Shaping a minibinder for FK506-binding protein 1

A tryptophan lies at the bottom of the pocket in FK506-binding protein 1, surrounded by hydrophobic side chains, with charged ones farther out. This protein is our target, and the binder is a helical miniprotein of 69 residues. All structures and outcomes here are computed, and none is a laboratory measurement.

Target sequence: MGVEITIIKEGKGNIPPVGSNVTVHHAGTLTNGTVFDSSRKRGQPFNFKLGAGQVIKGWDEGVAKMKVGETSKLTISPDFGYGARGAGGVIPPNATLVFEVELITFK

Starting binder: PSPRMRELGRDIFALQGVLLEKAADKESPEESQRRARELQAEWQRVLESGDERRAEAFIRKLKRLLAAV

The binder's first helix lies across the pocket, setting Phe13 against the target's Trp59 and Phe46. Its Glu7 and Asp11 form salt bridges with target Arg85, while Glu21 and Asp25 pair with target Lys41. The second helix follows the target from Arg42 to Phe48.

Each mutant is made from, and compared with, the best design so far, called the parent. Edits are always to the binder.

What happens on changing Pro29 to Asp?

Prediction: Binding weakens. In the second helix, the proline only grazes target Arg42, and the aspartate finds no lasting partner despite its complementary charge. So faint a contact does little to explain the loss. The starting design remains the parent.

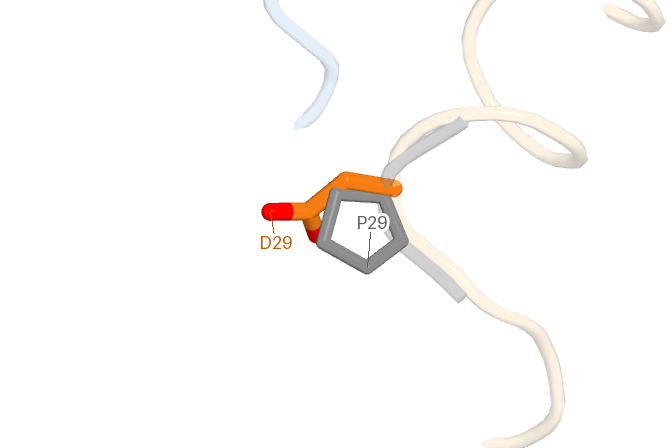
Pro29 to Asp, old side chain gray and new orange; target residues, blue in close-ups, are too distant to appear here. The close-ups each come from a single predicted structure, whose polar contacts are dashed; a bond that most other predictions lack is treated as absent in the text.

How does Trp43 to Leu fare?

Prediction: This edit is expected to weaken binding, and is dropped. From the second helix, tryptophan spreads over the target's Phe46, Phe48, Gln54 and Val55, whereas leucine reaches only Phe46. The lost coverage probably outweighs the new contacts that appear along the first helix.

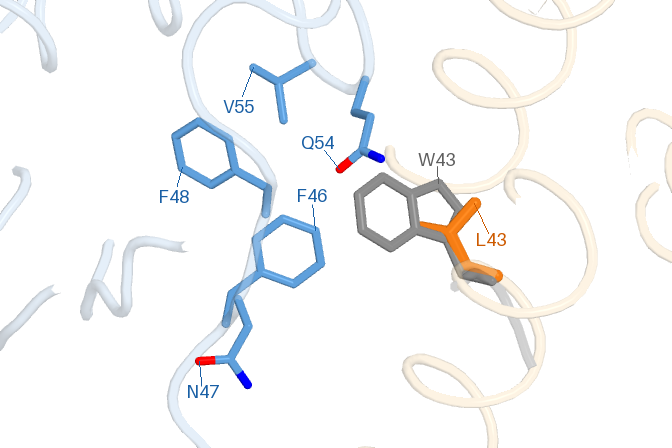
Trp43 to Leu, with target Phe46, Phe48, Gln54 and Val55.

What about Arg37 to Asn with Gln40 to Glu?

Prediction: Together they weaken binding, so neither is kept. Asn37 hydrogen bonds to target Gln44, where arginine rests in the parent. Glu40 gains a salt bridge to target Arg42 but gives up the hydrogen bond to the backbone of Pro45. Glutamate lacks glutamine's hydrogen bond donor, which may matter, although the edits cannot be judged separately.

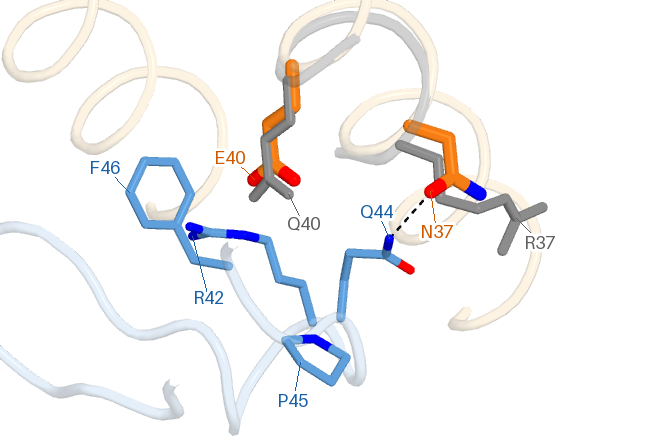
Arg37 to Asn and Gln40 to Glu, with target Arg42, Gln44, Pro45 and Phe46.

What follows from Gly9 to Phe and Glu21 to Tyr?

Prediction: The pair strengthens binding. Both sit in the first helix. Phe9 leans on target Gln54, which glycine hardly reaches. Tyr21 trades the salt bridge to target Lys41 for a hydrogen bond from its own backbone, and lies along Val35, Phe36, Asp37, Ser38 and Lys41. Binder Phe13 also gains target Val55 and Ile56, while binder Trp43 loses Phe48 and Gln54. Broader packing along the first helix is a plausible cause, with neither edit isolated. This mutant becomes the parent.

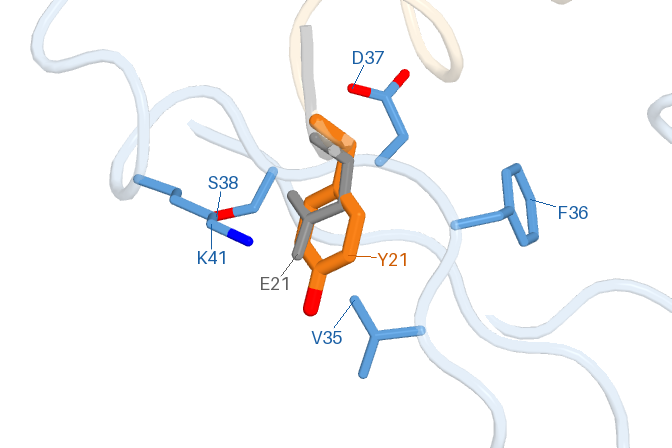
Glu21 to Tyr, with target Val35 through Ser38 and Lys41.

Where does Trp43 to Arg lead?

Prediction: Binding strengthens, and Arg43 is carried forward. In this parent, the tryptophan contacts only target Phe46. Arginine preserves that contact and adds a hydrogen bond to the backbone of target Asn47. A long side chain with a polar tip seems to suit this strand, which offers both a ring and an accessible backbone.

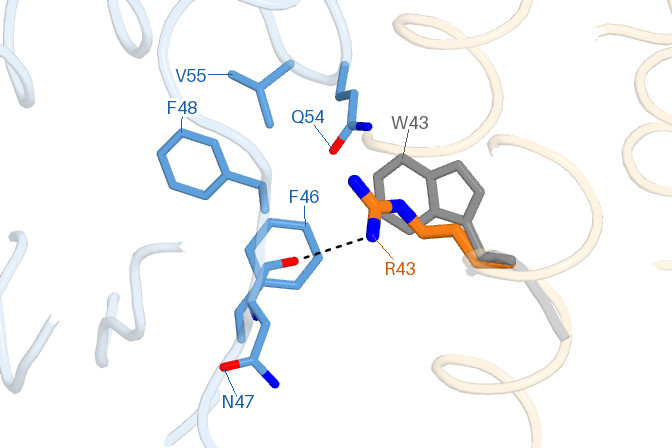
Trp43 to Arg, with target Phe46, Asn47, Phe48, Gln54 and Val55.

What do Asp11 to Pro and Tyr21 to Phe do?

Prediction: They weaken binding greatly, and the parent stands. Phe21 retains the tyrosine's contacts, but Pro11 loses the salt bridge to target Arg85, and binder Glu7 stops resting against that arginine. Proline also tends to disrupt helices. Suspicion therefore falls on position 11, though this mutant alone cannot prove it.

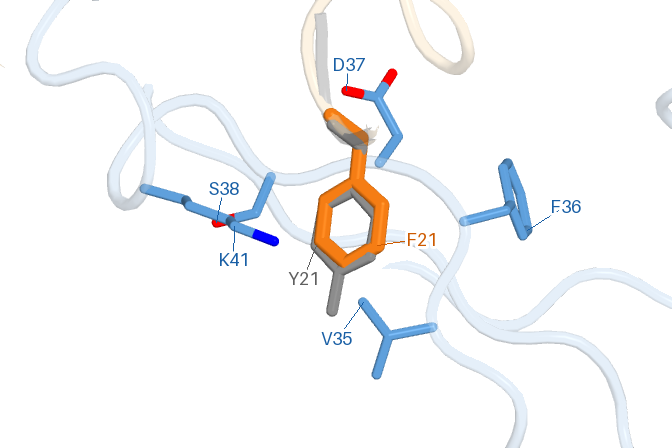
Tyr21 to Phe, with target Val35 through Ser38 and Lys41.

How about Arg6 to His plus Phe9 to His?

Prediction: Binding stays about the same. His6 meets target Gly53 and hydrogen bonds to the backbone of Ala52, while His9 maintains the contact with Gln54. Either ring appears acceptable at position 9, but the pair offers no clear advantage and is not adopted.

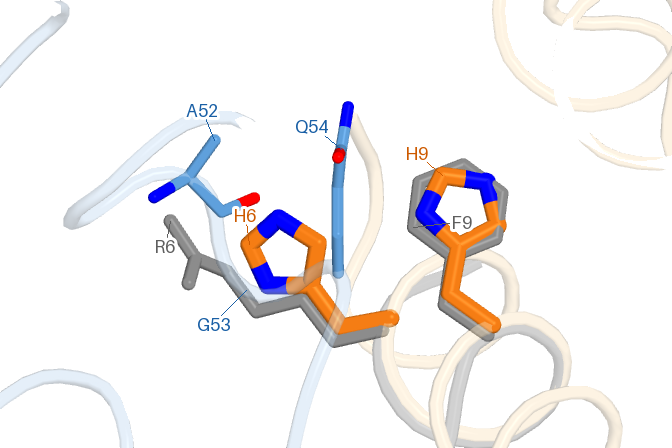
Arg6 to His and Phe9 to His, with target Ala52, Gly53 and Gln54.

What comes of Tyr21 to Glu with Ala24 to Leu?

Prediction: Binding weakens sharply, and both edits are discarded. Glu21 recovers its salt bridge to target Lys41 but covers less of the neighboring surface, and binder Asp25 loses its own bridge to that lysine. Leu24 reaches target Lys41 and Arg42, while binder Ala36 loses touch with Arg42. Removing the ring may be costly, though the bulkier leucine could contribute too.

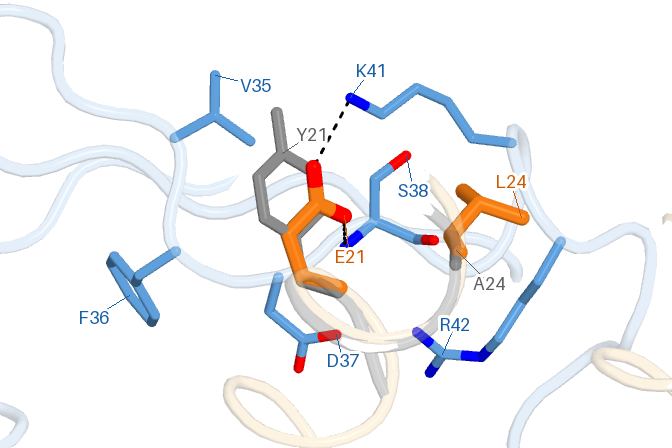
Tyr21 to Glu and Ala24 to Leu, with target Val35 through Ser38, Lys41 and Arg42.

What is the effect of Met5 to Leu and Ser32 to Ile?

Prediction: These edits strengthen binding, and both enter the parent. Position 5 has no stable contact before or after. In the second helix, Ile32 settles against target Arg42, which serine only brushes, and may benefit from the nonpolar stem of the arginine. Binder Arg10 also gains a hydrogen bond to the backbone of target Val55. An indirect contribution from Leu5 remains possible.

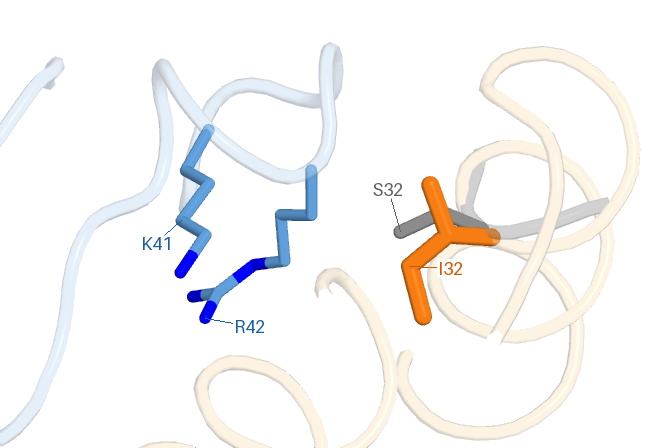
Ser32 to Ile, with target Lys41 and Arg42.

How does the binder take Phe13 to Met and Ala14 to Gln?

Prediction: The combination weakens binding and is set aside. Phe13 fills the target pocket among Phe46, Val55, Ile56, Trp59 and Phe99, while methionine retains only Val55 and Trp59. Gln14 adds target Ala87 and Ile91, but binder Leu15 loses Val90. The added contacts probably cannot make up for a less completely filled pocket.

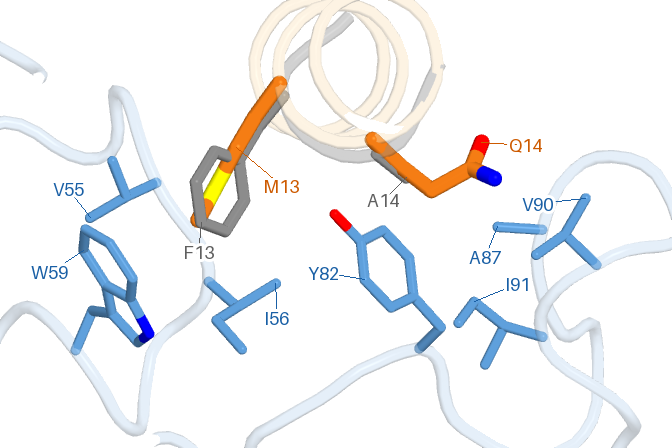
Phe13 to Met and Ala14 to Gln, with target Val55, Ile56, Trp59, Tyr82, Ala87 and Ile91.

What does Tyr21 to Trp do?

Prediction: Binding is essentially unchanged, so tyrosine stays. Tryptophan covers the same target residues and adds a hydrogen bond to the backbone of Val35. The smaller ring may already supply the packing this surface can use.

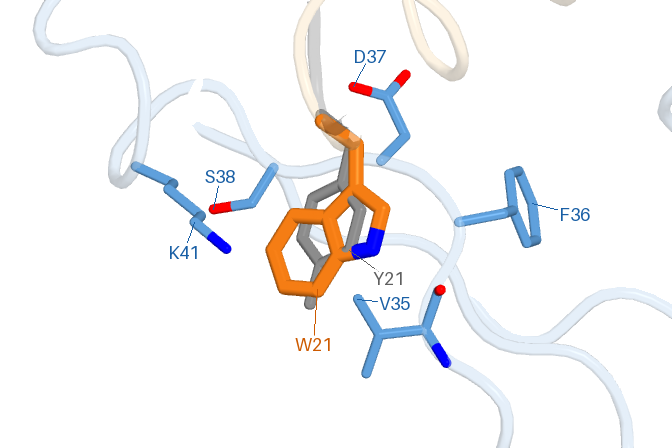
Tyr21 to Trp, with target Val35 through Ser38 and Lys41.

And Gln40 to Ser?

Prediction: The edit makes little difference to binding. The short serine loses the hydrogen bond to the backbone of target Pro45 and makes no steady replacement. That bond thus looks dispensable, and its loss alone is unlikely to explain the earlier Asn37 and Glu40 mutant. The parent keeps Gln40.

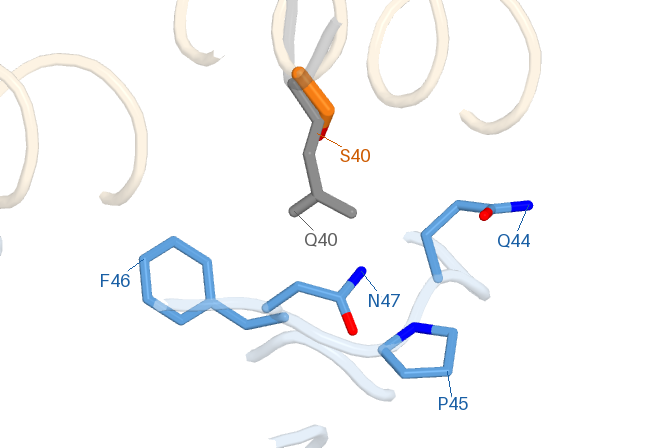
Gln40 to Ser, with target Gln44 through Asn47.

What happens with Asp11 to Glu and Gly17 to Ser?

Prediction: Binding becomes far weaker, and the parent is retained. Glu11 keeps the negative charge yet loses the salt bridge to target Arg85, and binder Glu7 again loses its packing there. Ser17 hydrogen bonds to target Asp37, but adds a side chain where there may be little room. Poor geometry at position 11, crowding at 17, or both could be responsible.

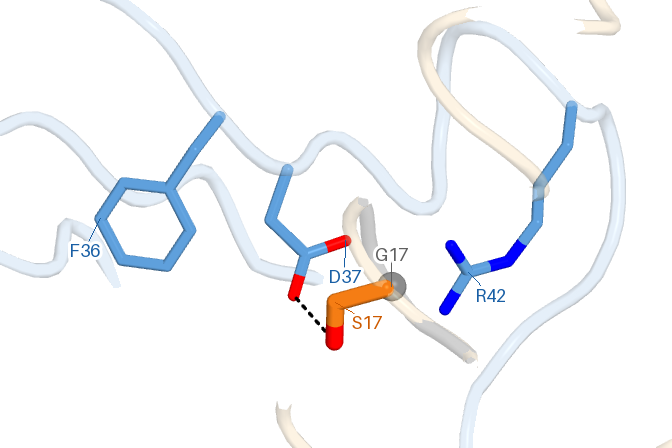
Gly17 to Ser, with target Phe36, Asp37 and Arg42.

Where do Leu15 to Val and Asp25 to Glu lead?

Prediction: Binding holds roughly level. Val15 only skims target Val90, and Glu25 has a fleeting contact with target Lys41 in place of a salt bridge. Neither original interaction seems essential, but the edits are not carried forward.

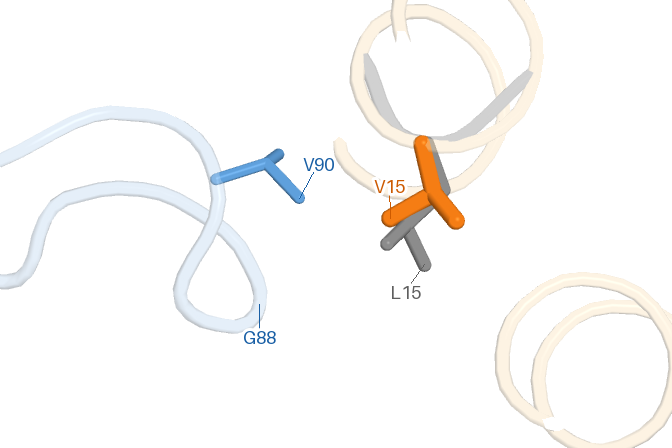
Leu15 to Val, with target Gly88 and Val90.

How does Ala36 to Ser fare?

Prediction: It leaves binding much as it was. Serine sits against target Arg42 and Gln44, as alanine does, and adds a hydrogen bond to Arg42. That bond may merely repay the cost of taking a hydroxyl out of water. Alanine stays.

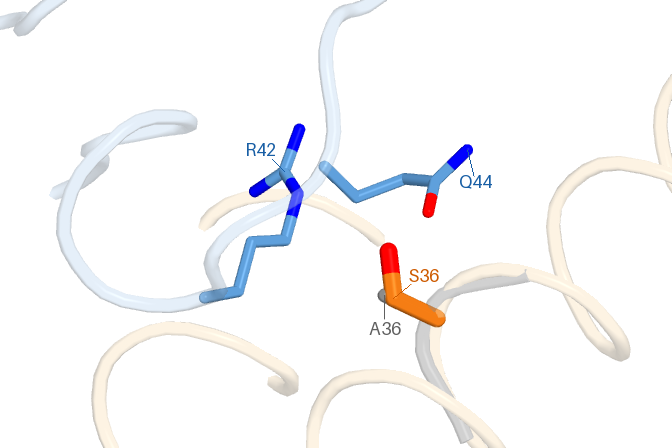
Ala36 to Ser, with target Arg42 and Gln44.

What if Tyr21 to Phe accompanies Ala36 to Ser?

Prediction: There is no appreciable change in binding, and the parent stands. Phe21 covers the same surface as tyrosine, while Ser36 now contacts only target Gln44. The tyrosine's hydroxyl appears unnecessary, which supports Pro11 as the cause of the earlier loss alongside Phe21.

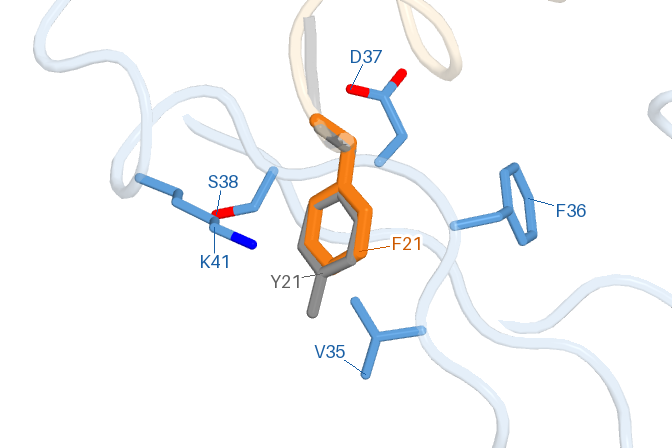
Tyr21 to Phe, with target Val35 through Ser38 and Lys41.

What comes of Arg43 to Thr?

Prediction: Threonine weakens binding, so arginine remains. The contact with target Phe46 and the hydrogen bond to the backbone of Asn47 both disappear, and binder Phe13 loses target Phe99. Like leucine before it, threonine probably lacks the reach this position needs.

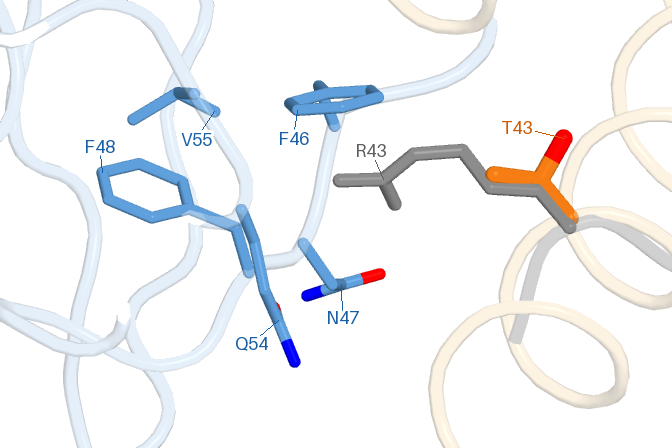
Arg43 to Thr, with target Phe46, Asn47, Phe48, Gln54 and Val55.

What about Ala14 to Val?

Prediction: Binding is comparable to the parent's. Valine keeps the contact with target Tyr82 and extends to Phe36 and Ile91. There seems to be room for it, but the added contacts bring no clear gain, and the edit is not kept.

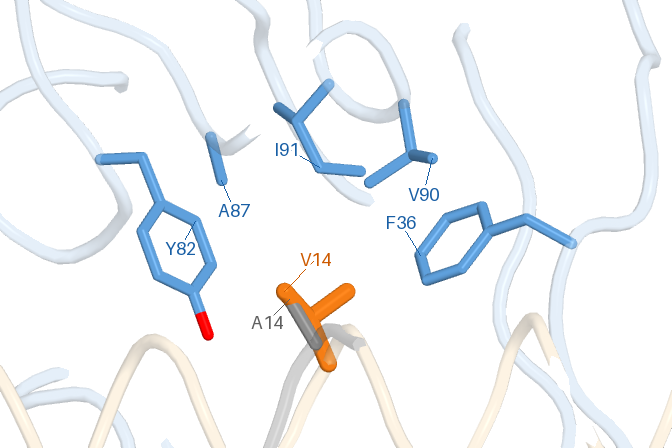
Ala14 to Val, with target Phe36, Tyr82, Ala87, Val90 and Ile91.

The best design overall carries Met5 to Leu, Gly9 to Phe, Glu21 to Tyr, Ser32 to Ile and Trp43 to Arg. It is predicted to bind far more strongly than the starting binder, and its interface is modelled with confidence.

Final binder: PSPRLRELFRDIFALQGVLLYKAADKESPEEIQRRARELQAERQRVLESGDERRAEAFIRKLKRLLAAV

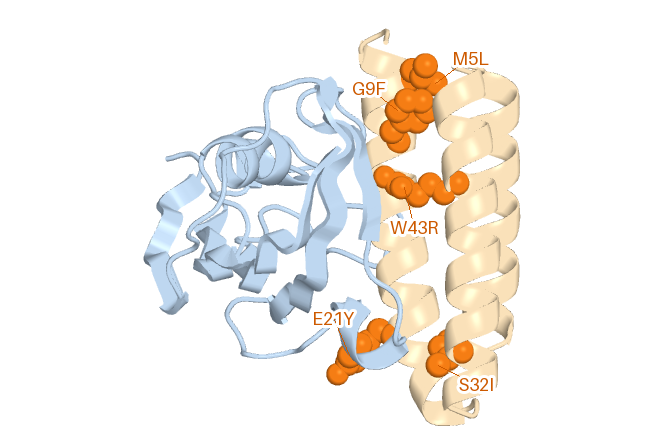
The final complex, target pale blue and binder pale orange, with side chains that differ from the start as orange spheres.

The predictions favor aromatic side chains on the binder's first helix. Phe13 fills the pocket around target Trp59, and a ring at position 21 covers target Val35 through Ser38 and Lys41, with tyrosine, phenylalanine and tryptophan all appearing suitable. Binder Arg10 spans target Val55, Ile56 and Tyr82, though no edit tests it, and binder Asp11 joins Glu7 in holding target Arg85.

On the second helix, they favor a long side chain at position 43, with arginine reaching both target Phe46 and the backbone of Asn47. A ring at binder position 9 against target Gln54 and isoleucine at 32 against target Arg42 also look useful, though each arrives with another edit. Binder positions 15, 25, 36 and 40 tolerate some change.

The modelled losses argue against removing the rings at 13 and 21, shortening residue 43, disturbing Asp11 and perhaps enlarging Gly17. An extra hydrogen bond or salt bridge is no guarantee of stronger predicted binding, especially when it comes at the expense of packing.